Target, a tyrosine specific protein phosphatases domain-containing protein from Actinomycetes: MTDPTVERLEFTAVANLRDLGGWATTDGRRVTRGRLFRSAALDRASDADRGTLVGLGLRSIYDLRSIAETQAAPDPVLAGVVGIHLDVVADAQSISAPANLDKVLSDPETVALASEKLADGSGVARMVESYRELVNLPSALASYRALFIGLLDDDAALFHCTAGKDRTGWAAASLLTLLGVERDDVYRDYLLTNEQFLPAIAHIFDGFAAAGGDPELLRPLLGVRADYLDAAFAEVEQLFGTVERYFAEGLGIDDDAQAELRERYLV

Starting nanobody binder, numbered sequentially: QLQLVESGGGLVQAGGSLRLSCTASGSITGMGWFRQGPGKEREFVAVINADGGNTYYVDSVKGRFTISRDNAKNTLYLQMNSLKSEDTAVYYCAAISFTRYSGENLWGKGTRVTVSS

Structure prediction before any mutation:
Amino acid sequence: MTDPTVERLEFTAVANLRDLGGWATTDGRRVTRGRLFRSAALDRASDADRGTLVGLGLRSIYDLRSIAETQAAPDPVLAGVVGIHLDVVADAQSISAPANLDKVLSDPETVALASEKLADGSGVARMVESYRELVNLPSALASYRALFIGLLDDDAALFHCTAGKDRTGWAAASLLTLLGVERDDVYRDYLLTNEQFLPAIAHIFDGFAAAGGDPELLRPLLGVRADYLDAAFAEVEQLFGTVERYFAEGLGIDDDAQAELRERYLV
Amino acid sequence: QLQLVESGGGLVQAGGSLRLSCTASGSITGMGWFRQGPGKEREFVAVINADGGNTYYVDSVKGRFTISRDNAKNTLYLQMNSLKSEDTAVYYCAAISFTRYSGENLWGKGTRVTVSS
């Protein structure tokens, strides 16, 4: 039956917004739909996007961004929804990313310097190191602890960072792994960011090219790669042995709490 | 399969009132109303979450329109008061639905509202 009433229309302009529900688990269950959402930043949410967020029935929005990022681009205030700020990289030695990335990456002098650095592979190496930091920084451990403890008491929740790719990507990948989603599907969810975020920032690639840069040098920094997520999982293995031990020993989410997460978020 | 059927549109004079209905064949989700005026893009009007506890309205209709739902009847309503000529549009019922691959709404076929001066 072809019924135009089921025709797809995009309801939201918020990039990288998706439900984590529906992934199958190895024990024959599925992640519950309508409970766990991820996205990029919400600061430019339209009236339709705000309507979508209200319509999801969110109880909580967990903002994983730095203080500087949150101040520059605050989340919307939505009636009945609690905003919770968890600065994952507060202990990182690096300064927060510039708020005007599109302007900075269209300046010819900056583009020339960035192109030199990107061509030598240092940008990819920095990203790999950043993913280890998502596992080992005290602020990351504290923030992911607070997120997952919050999910023990939540209803529908959304967590995000600026692009919804790295800090958010690790939150999603580690949680889906704990819930029993097989590794290939965990990586499939992670890599969806390249399809769901990069189109929203196409103008940054265009500006980089217009300023003399090769946009393909920029893609590893603005998108995601499997070897980035590999680095986070390898760091978990090195420091804790298993994802379950990372939750228990690193995040303070013991076996009983892990079982409760599975009961709440699997069907 | 979820089906959405709007009704209640018609011709009304400015300052008048109209009540739109949308019957869903099932499913409890966030639901809303959009509208498309002549020569314009479809725009958001109002939304209500699954249990009816939270609503959100575009500024141009606040205080004049009220969204509500009756979950026992799987029916969404839009009470439109103090209608203006600018409210002339086809009004669409929508159910909020996401997959992990894209955000999508399911749409009704729409009901036409014409506000005469």

All structures and binding effects below were predicted by a model, and none was measured experimentally.

## Mutant 1

Binder substitutions Asn54 to Ile and Tyr56 to Phe were made together. Asn54 had only grazed target Val54, Ala79 and Gly80, while Tyr56 had hydrogen-bonded to target Asp47 and lain against Asp47, Arg50, Gly51 and Val54.

Computed binding went down, and the starting design remained the incumbent. The mutant could not be placed reliably. Losing the tyrosine hydroxyl was a plausible cause, but the substitutions were not tested separately.

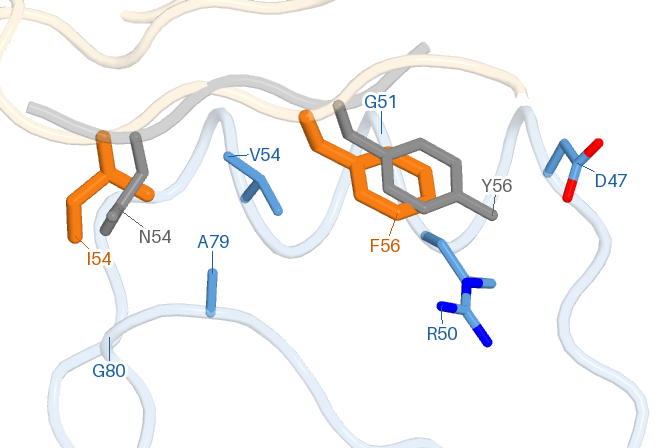
Binder Tyr56 to Phe and Asn54 to Ile (old side chains gray, new orange), with target Asp47, Arg50, Val54 and Ala79 in blue. Each close-up shows one of several predicted models, with close polar atoms joined by dashes; some don't hold up in repeat predictions, and the text doesn't count them.

## Mutant 2

Binder Tyr56 to Glu replaced the ring lying along the target's Asp47 to Val54 helix. The modelled interaction became far weaker, with no dependable pose. Glutamate probably gave up ring packing while bringing negative charge near target Asp47.

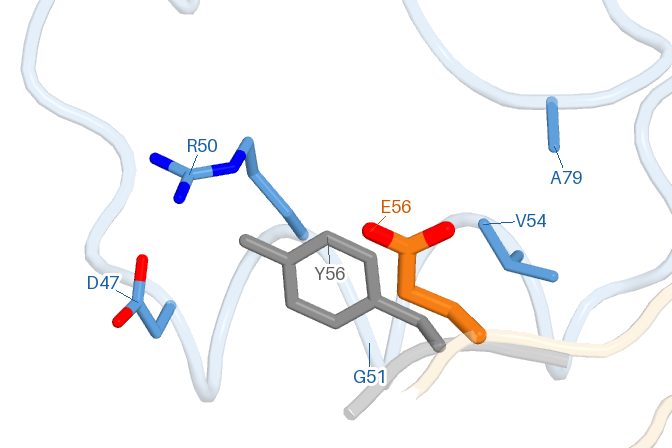
Binder Tyr56 to Glu, with target Asp47, Arg50, Gly51 and Val54.

## Mutant 3

Binder Asn105 to Asp altered a residue resting against target Phe11. Computed binding fell sharply, and the mutant's placement was uncertain. Since the two side chains are nearly the same shape, the added charge or lost amide donor was the likely problem.

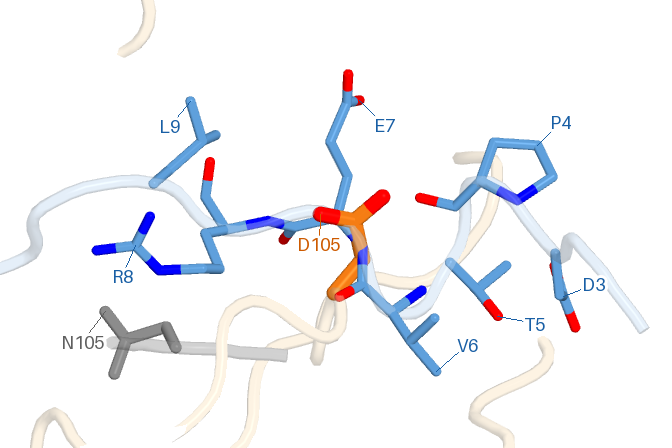
Binder Asn105 to Asp, overlaid on the earlier design's pose, with target Asp3 through Leu9.

## Mutant 4

This mutant combined binder Gly30 to Thr with Thr55 to Val. Gly30 had formed a backbone-to-backbone hydrogen bond with target Gly55, and Thr55 had just brushed target Val54.

A much weaker modelled interaction followed, without a trustworthy pose. Threonine may have crowded a close backbone approach that glycine allowed, although the valine could also have contributed.

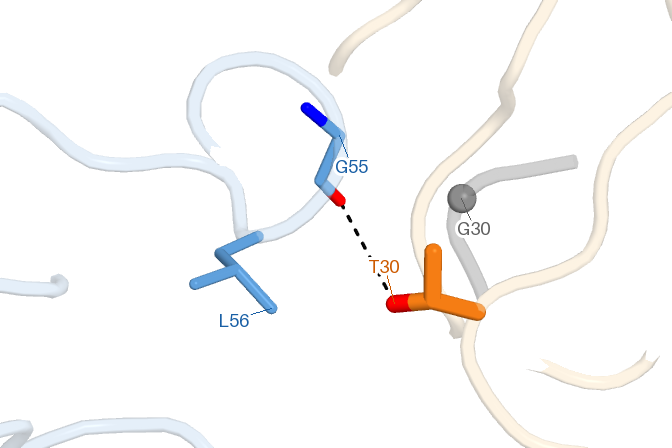
Binder Gly30 to Thr, with target Gly55 and Leu56.

## Mutant 5

Binder Tyr56 to Ser put a small alcohol in place of the phenol bonded to target Asp47. Computed binding dropped steeply, and no reliable contacts emerged. Serine was presumably too short to reach the aspartate or cover the helix.

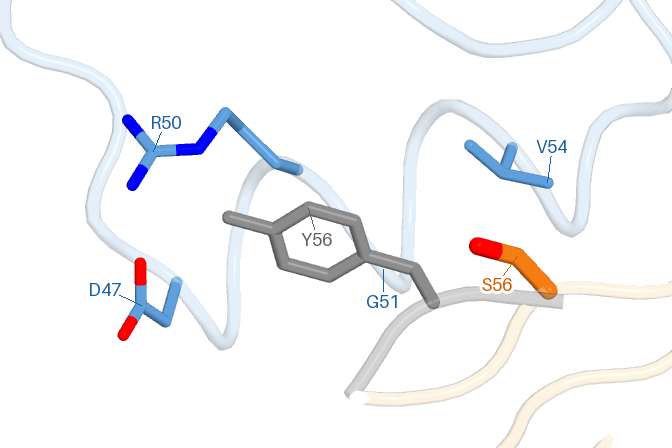
Binder Tyr56 to Ser, with target Asp47, Arg50, Gly51 and Val54.

## Mutant 6

Binder Tyr56 to Asn exchanged the same helix-covering ring for an amide. The modelled interaction weakened greatly, leaving the pose unresolved and the starting design still the incumbent. Hydrogen-bonding ability apparently could not replace tyrosine's reach and flat surface.

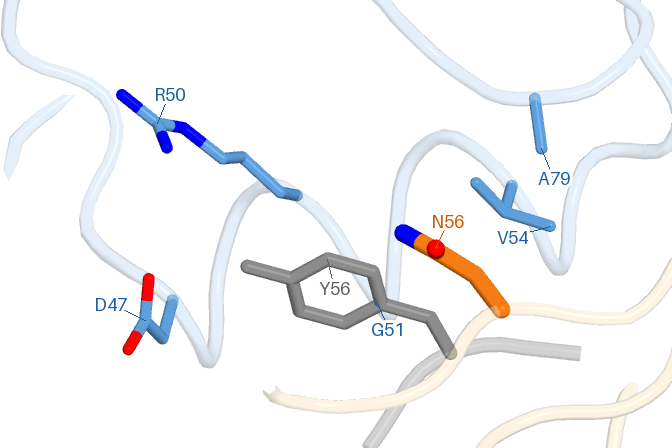
Binder Tyr56 to Asn, with target Asp47, Arg50, Gly51 and Val54.

## Mutant 7

Binder Thr99 to Gln lengthened a residue in faint contact with target Arg18 and Asp19. Computed binding went up, and this mutant became the incumbent.

Gln99 only skimmed target Thr5, Glu7 and Arg33. Elsewhere, binder Asn54 gained a hydrogen bond to the backbone of target Ala79, binder Ile96 met target Leu56, and binder Glu104 lost its salt bridge to target Arg8. The benefit may have been indirect, as glutamine's own contacts did not explain it.

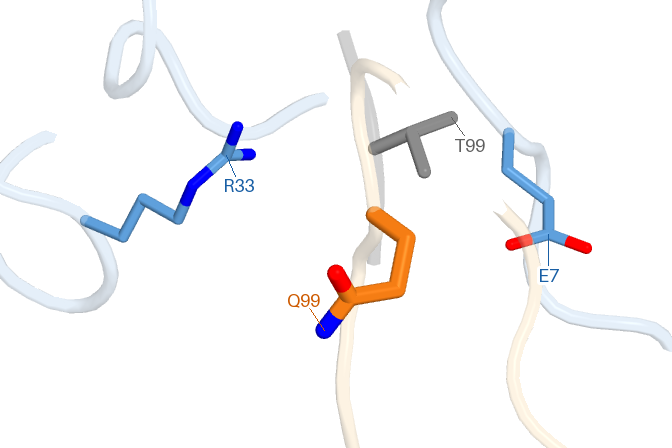
Binder Thr99 to Gln, with target Glu7 and Arg33.

## Mutant 8

Binder Gln99 to Trp was paired with Glu104 to Phe. Gln99 had lightly touched target Thr5, Glu7 and Arg33, while Glu104 no longer had a steady partner. The modelled interaction got stronger, and both substitutions were carried forward.

The pose shifted. Trp99 made no lasting contact, but Phe104 settled against target Leu9, Gly51 and Thr52. Binder Ser102 gained a hydrogen bond to the backbone of target Asp19, binder Phe98 traded target Leu17 for Gly34, and binder Ile96 left target Leu56. Covering uncharged surface with the new phenyl ring plausibly helped, though neither substitution could be credited alone.

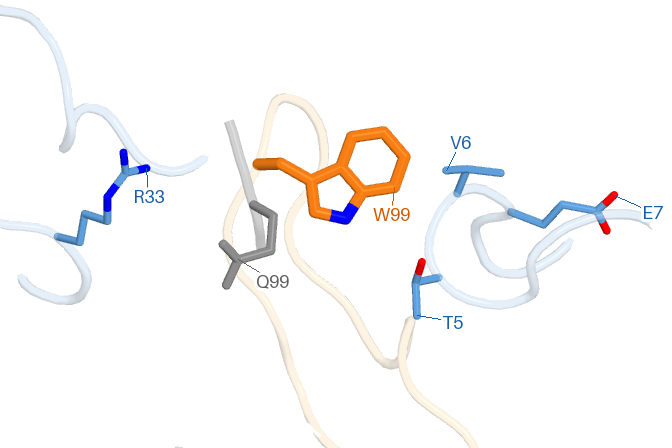
Binder Gln99 to Trp, with target Thr5, Val6, Glu7 and Arg33.

## Mutant 9

Binder Ser102 to Pro replaced the residue hydrogen-bonded to the backbone of target Asp19. Computed binding rose, making this the incumbent.

Pro102 nestled among target Leu17, Arg18, Phe37 and Leu56. Binder Arg100 gained a backbone-to-backbone hydrogen bond with target Asp19, and binder Tyr101 gained packing against target Arg18 and Gln196. Binder Asn54 lost its contacts with target Val54 and Ala79. Proline's nonpolar ring probably suited this largely hydrophobic patch, and its rigidity may have positioned its loop neighbours.

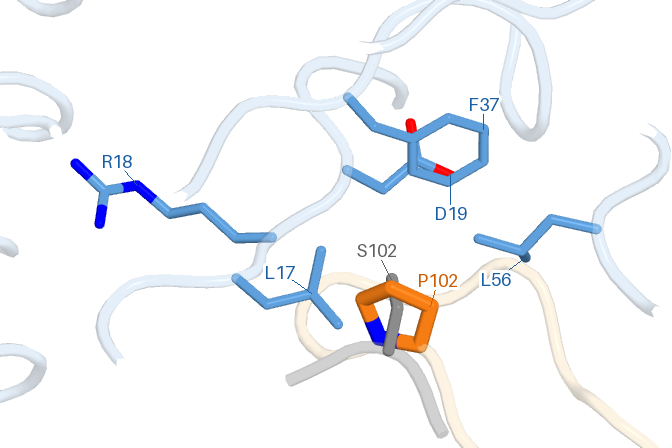
Binder Ser102 to Pro, with target Leu17, Arg18, Asp19, Phe37 and Leu56.

## Mutant 10

Binder Arg100 to Tyr came with Leu106 to Met. Arg100 had leaned on target Trp23 and bonded through its backbone to target Asp19, whereas Leu106 had no persistent contact. The modelled interaction got weaker, and neither substitution was kept.

Tyr100 touched target Thr2 instead, Met106 found no steady partner, and binder Val58 picked up target Asp47. Losing arginine's contacts seemed the likelier cause, though methionine was not ruled out.

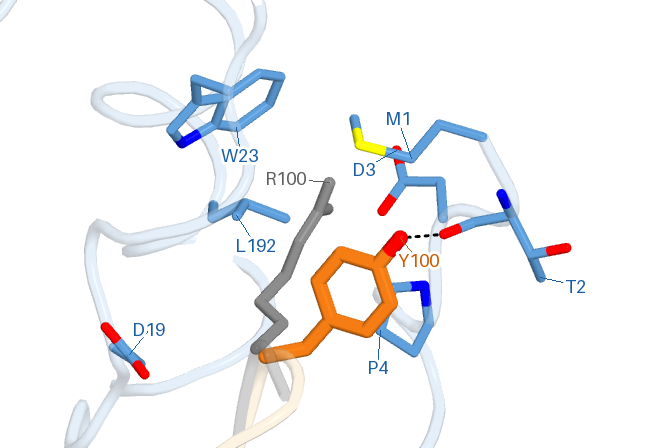
Binder Arg100 to Tyr, with target Thr2, Asp19 and Trp23.

## Mutant 11

Binder Arg100 to Phe changed only the residue contacting target Asp19 and Trp23. Computed binding went far down, and no convincing pose was found. Taken with the tyrosine mutant, this suggested that a rigid ring fitted poorly where arginine's flexible chain had lain.

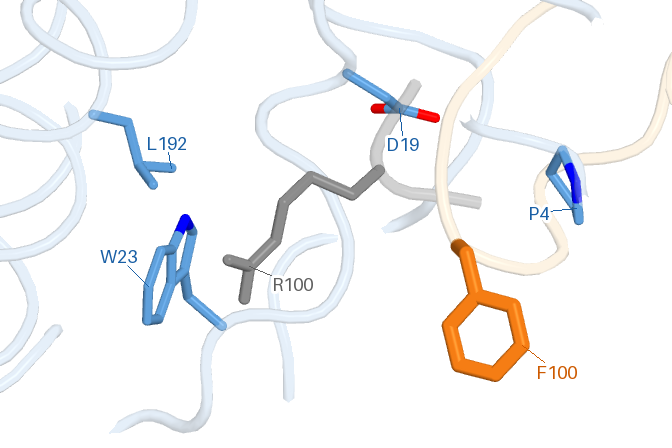
Binder Arg100 to Phe, overlaid on the earlier design's pose, with target Pro4, Asp19, Trp23 and Leu192.

## Mutant 12

Binder Asn105 to Val altered a residue that by then had no stable target contact. The result was a weaker modelled interaction, so the incumbent stayed.

Val105 just reached target Val6, and binder Arg42 lost contact with target Phe11. With aspartate also disfavored earlier, asparagine may have supported the loop's shape, although the contacts did not establish this.

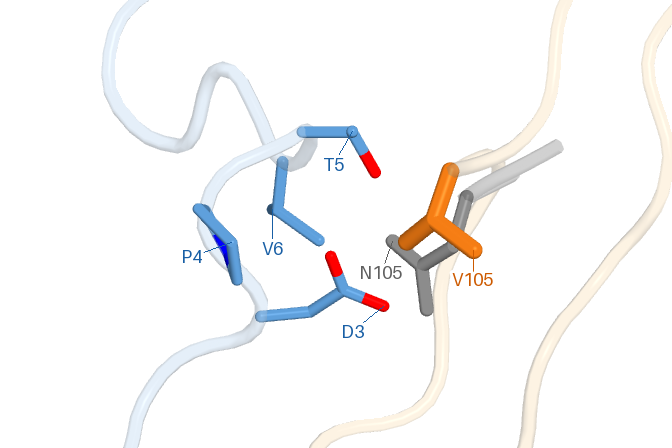
Binder Asn105 to Val, with target Asp3 through Val6.

## Mutant 13

Binder Tyr56 to Asp replaced a side chain still hydrogen-bonded to target Asp47 and packed against Asp47, Arg50 and Val54. Computed binding declined, and the substitution was dropped.

Asp56 retained only target Val54. Binder Arg100 also lost its bond to target Asp19, and binder Tyr101 parted from target Arg18. As with the other nonaromatic replacements, lost helix coverage probably mattered, perhaps compounded by repulsion from target Asp47.

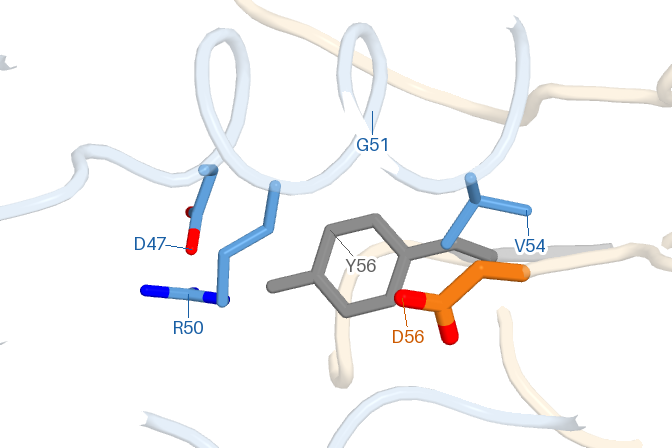
Binder Tyr56 to Asp, with target Asp47, Arg50, Gly51 and Val54.

## Mutant 14

Binder Phe98 to Asn removed a ring touching target Gly34 and Leu56. Computed binding was essentially unchanged, and the incumbent was retained. Asn98 made no consistent contact, suggesting that the ring's packing had contributed little in this design.

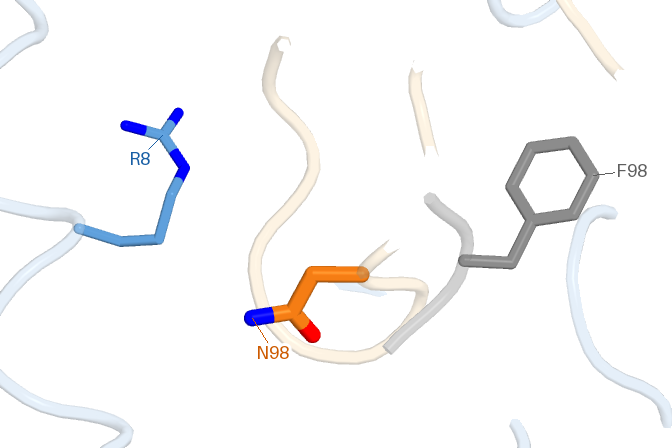
Binder Phe98 to Asn, with the old binder overlaid on the new pose and target Arg8 shown.

## Final design

Mutant 9 was best overall, with far stronger computed binding than the start. It carried binder Thr99 to Trp (by way of Gln), Ser102 to Pro and Glu104 to Phe, and its interface was confidently predicted.

Final sequence: QLQLVESGGGLVQAGGSLRLSCTASGSITGMGWFRQGPGKEREFVAVINADGGNTYYVDSVKGRFTISRDNAKNTLYLQMNSLKSEDTAVYYCAAISFWRYPGFNLWGKGTRVTVSS

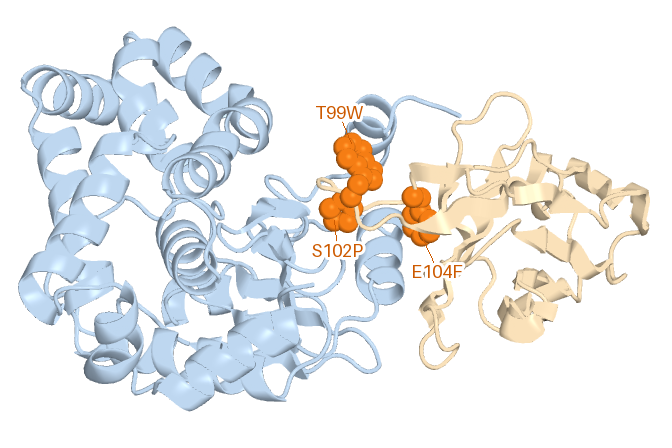
The final complex, with the target pale blue, the binder pale orange and side chains differing from the start as orange spheres.

## What the predictions favored

The predictions favored aromatic and nonpolar coverage of the target's Asp47 to Leu56 helix, supplied by binder Phe44, Val47, Tyr56, Ile96 and Phe104. Tyrosine at 56 was best supported, offering both a ring and a hydroxyl for target Asp47, while Phe104 was tested only alongside Trp99. Binder Phe34, Arg42 and Trp107 packed around target Phe11 but were never varied.

In the binder's long loop, the preferred arrangement had proline at 102 against target Leu17, Phe37 and Leu56, arginine at 100 beside target Trp23, and asparagine at 105. Binder Tyr101 added packing, and position 98 tolerated asparagine.

The predictions disfavored small polar or acidic residues at binder position 56, aromatic rings at 100, and aspartate or valine at 105. The paired substitutions at 30 and 55, and at 54 and 56, also lowered computed binding.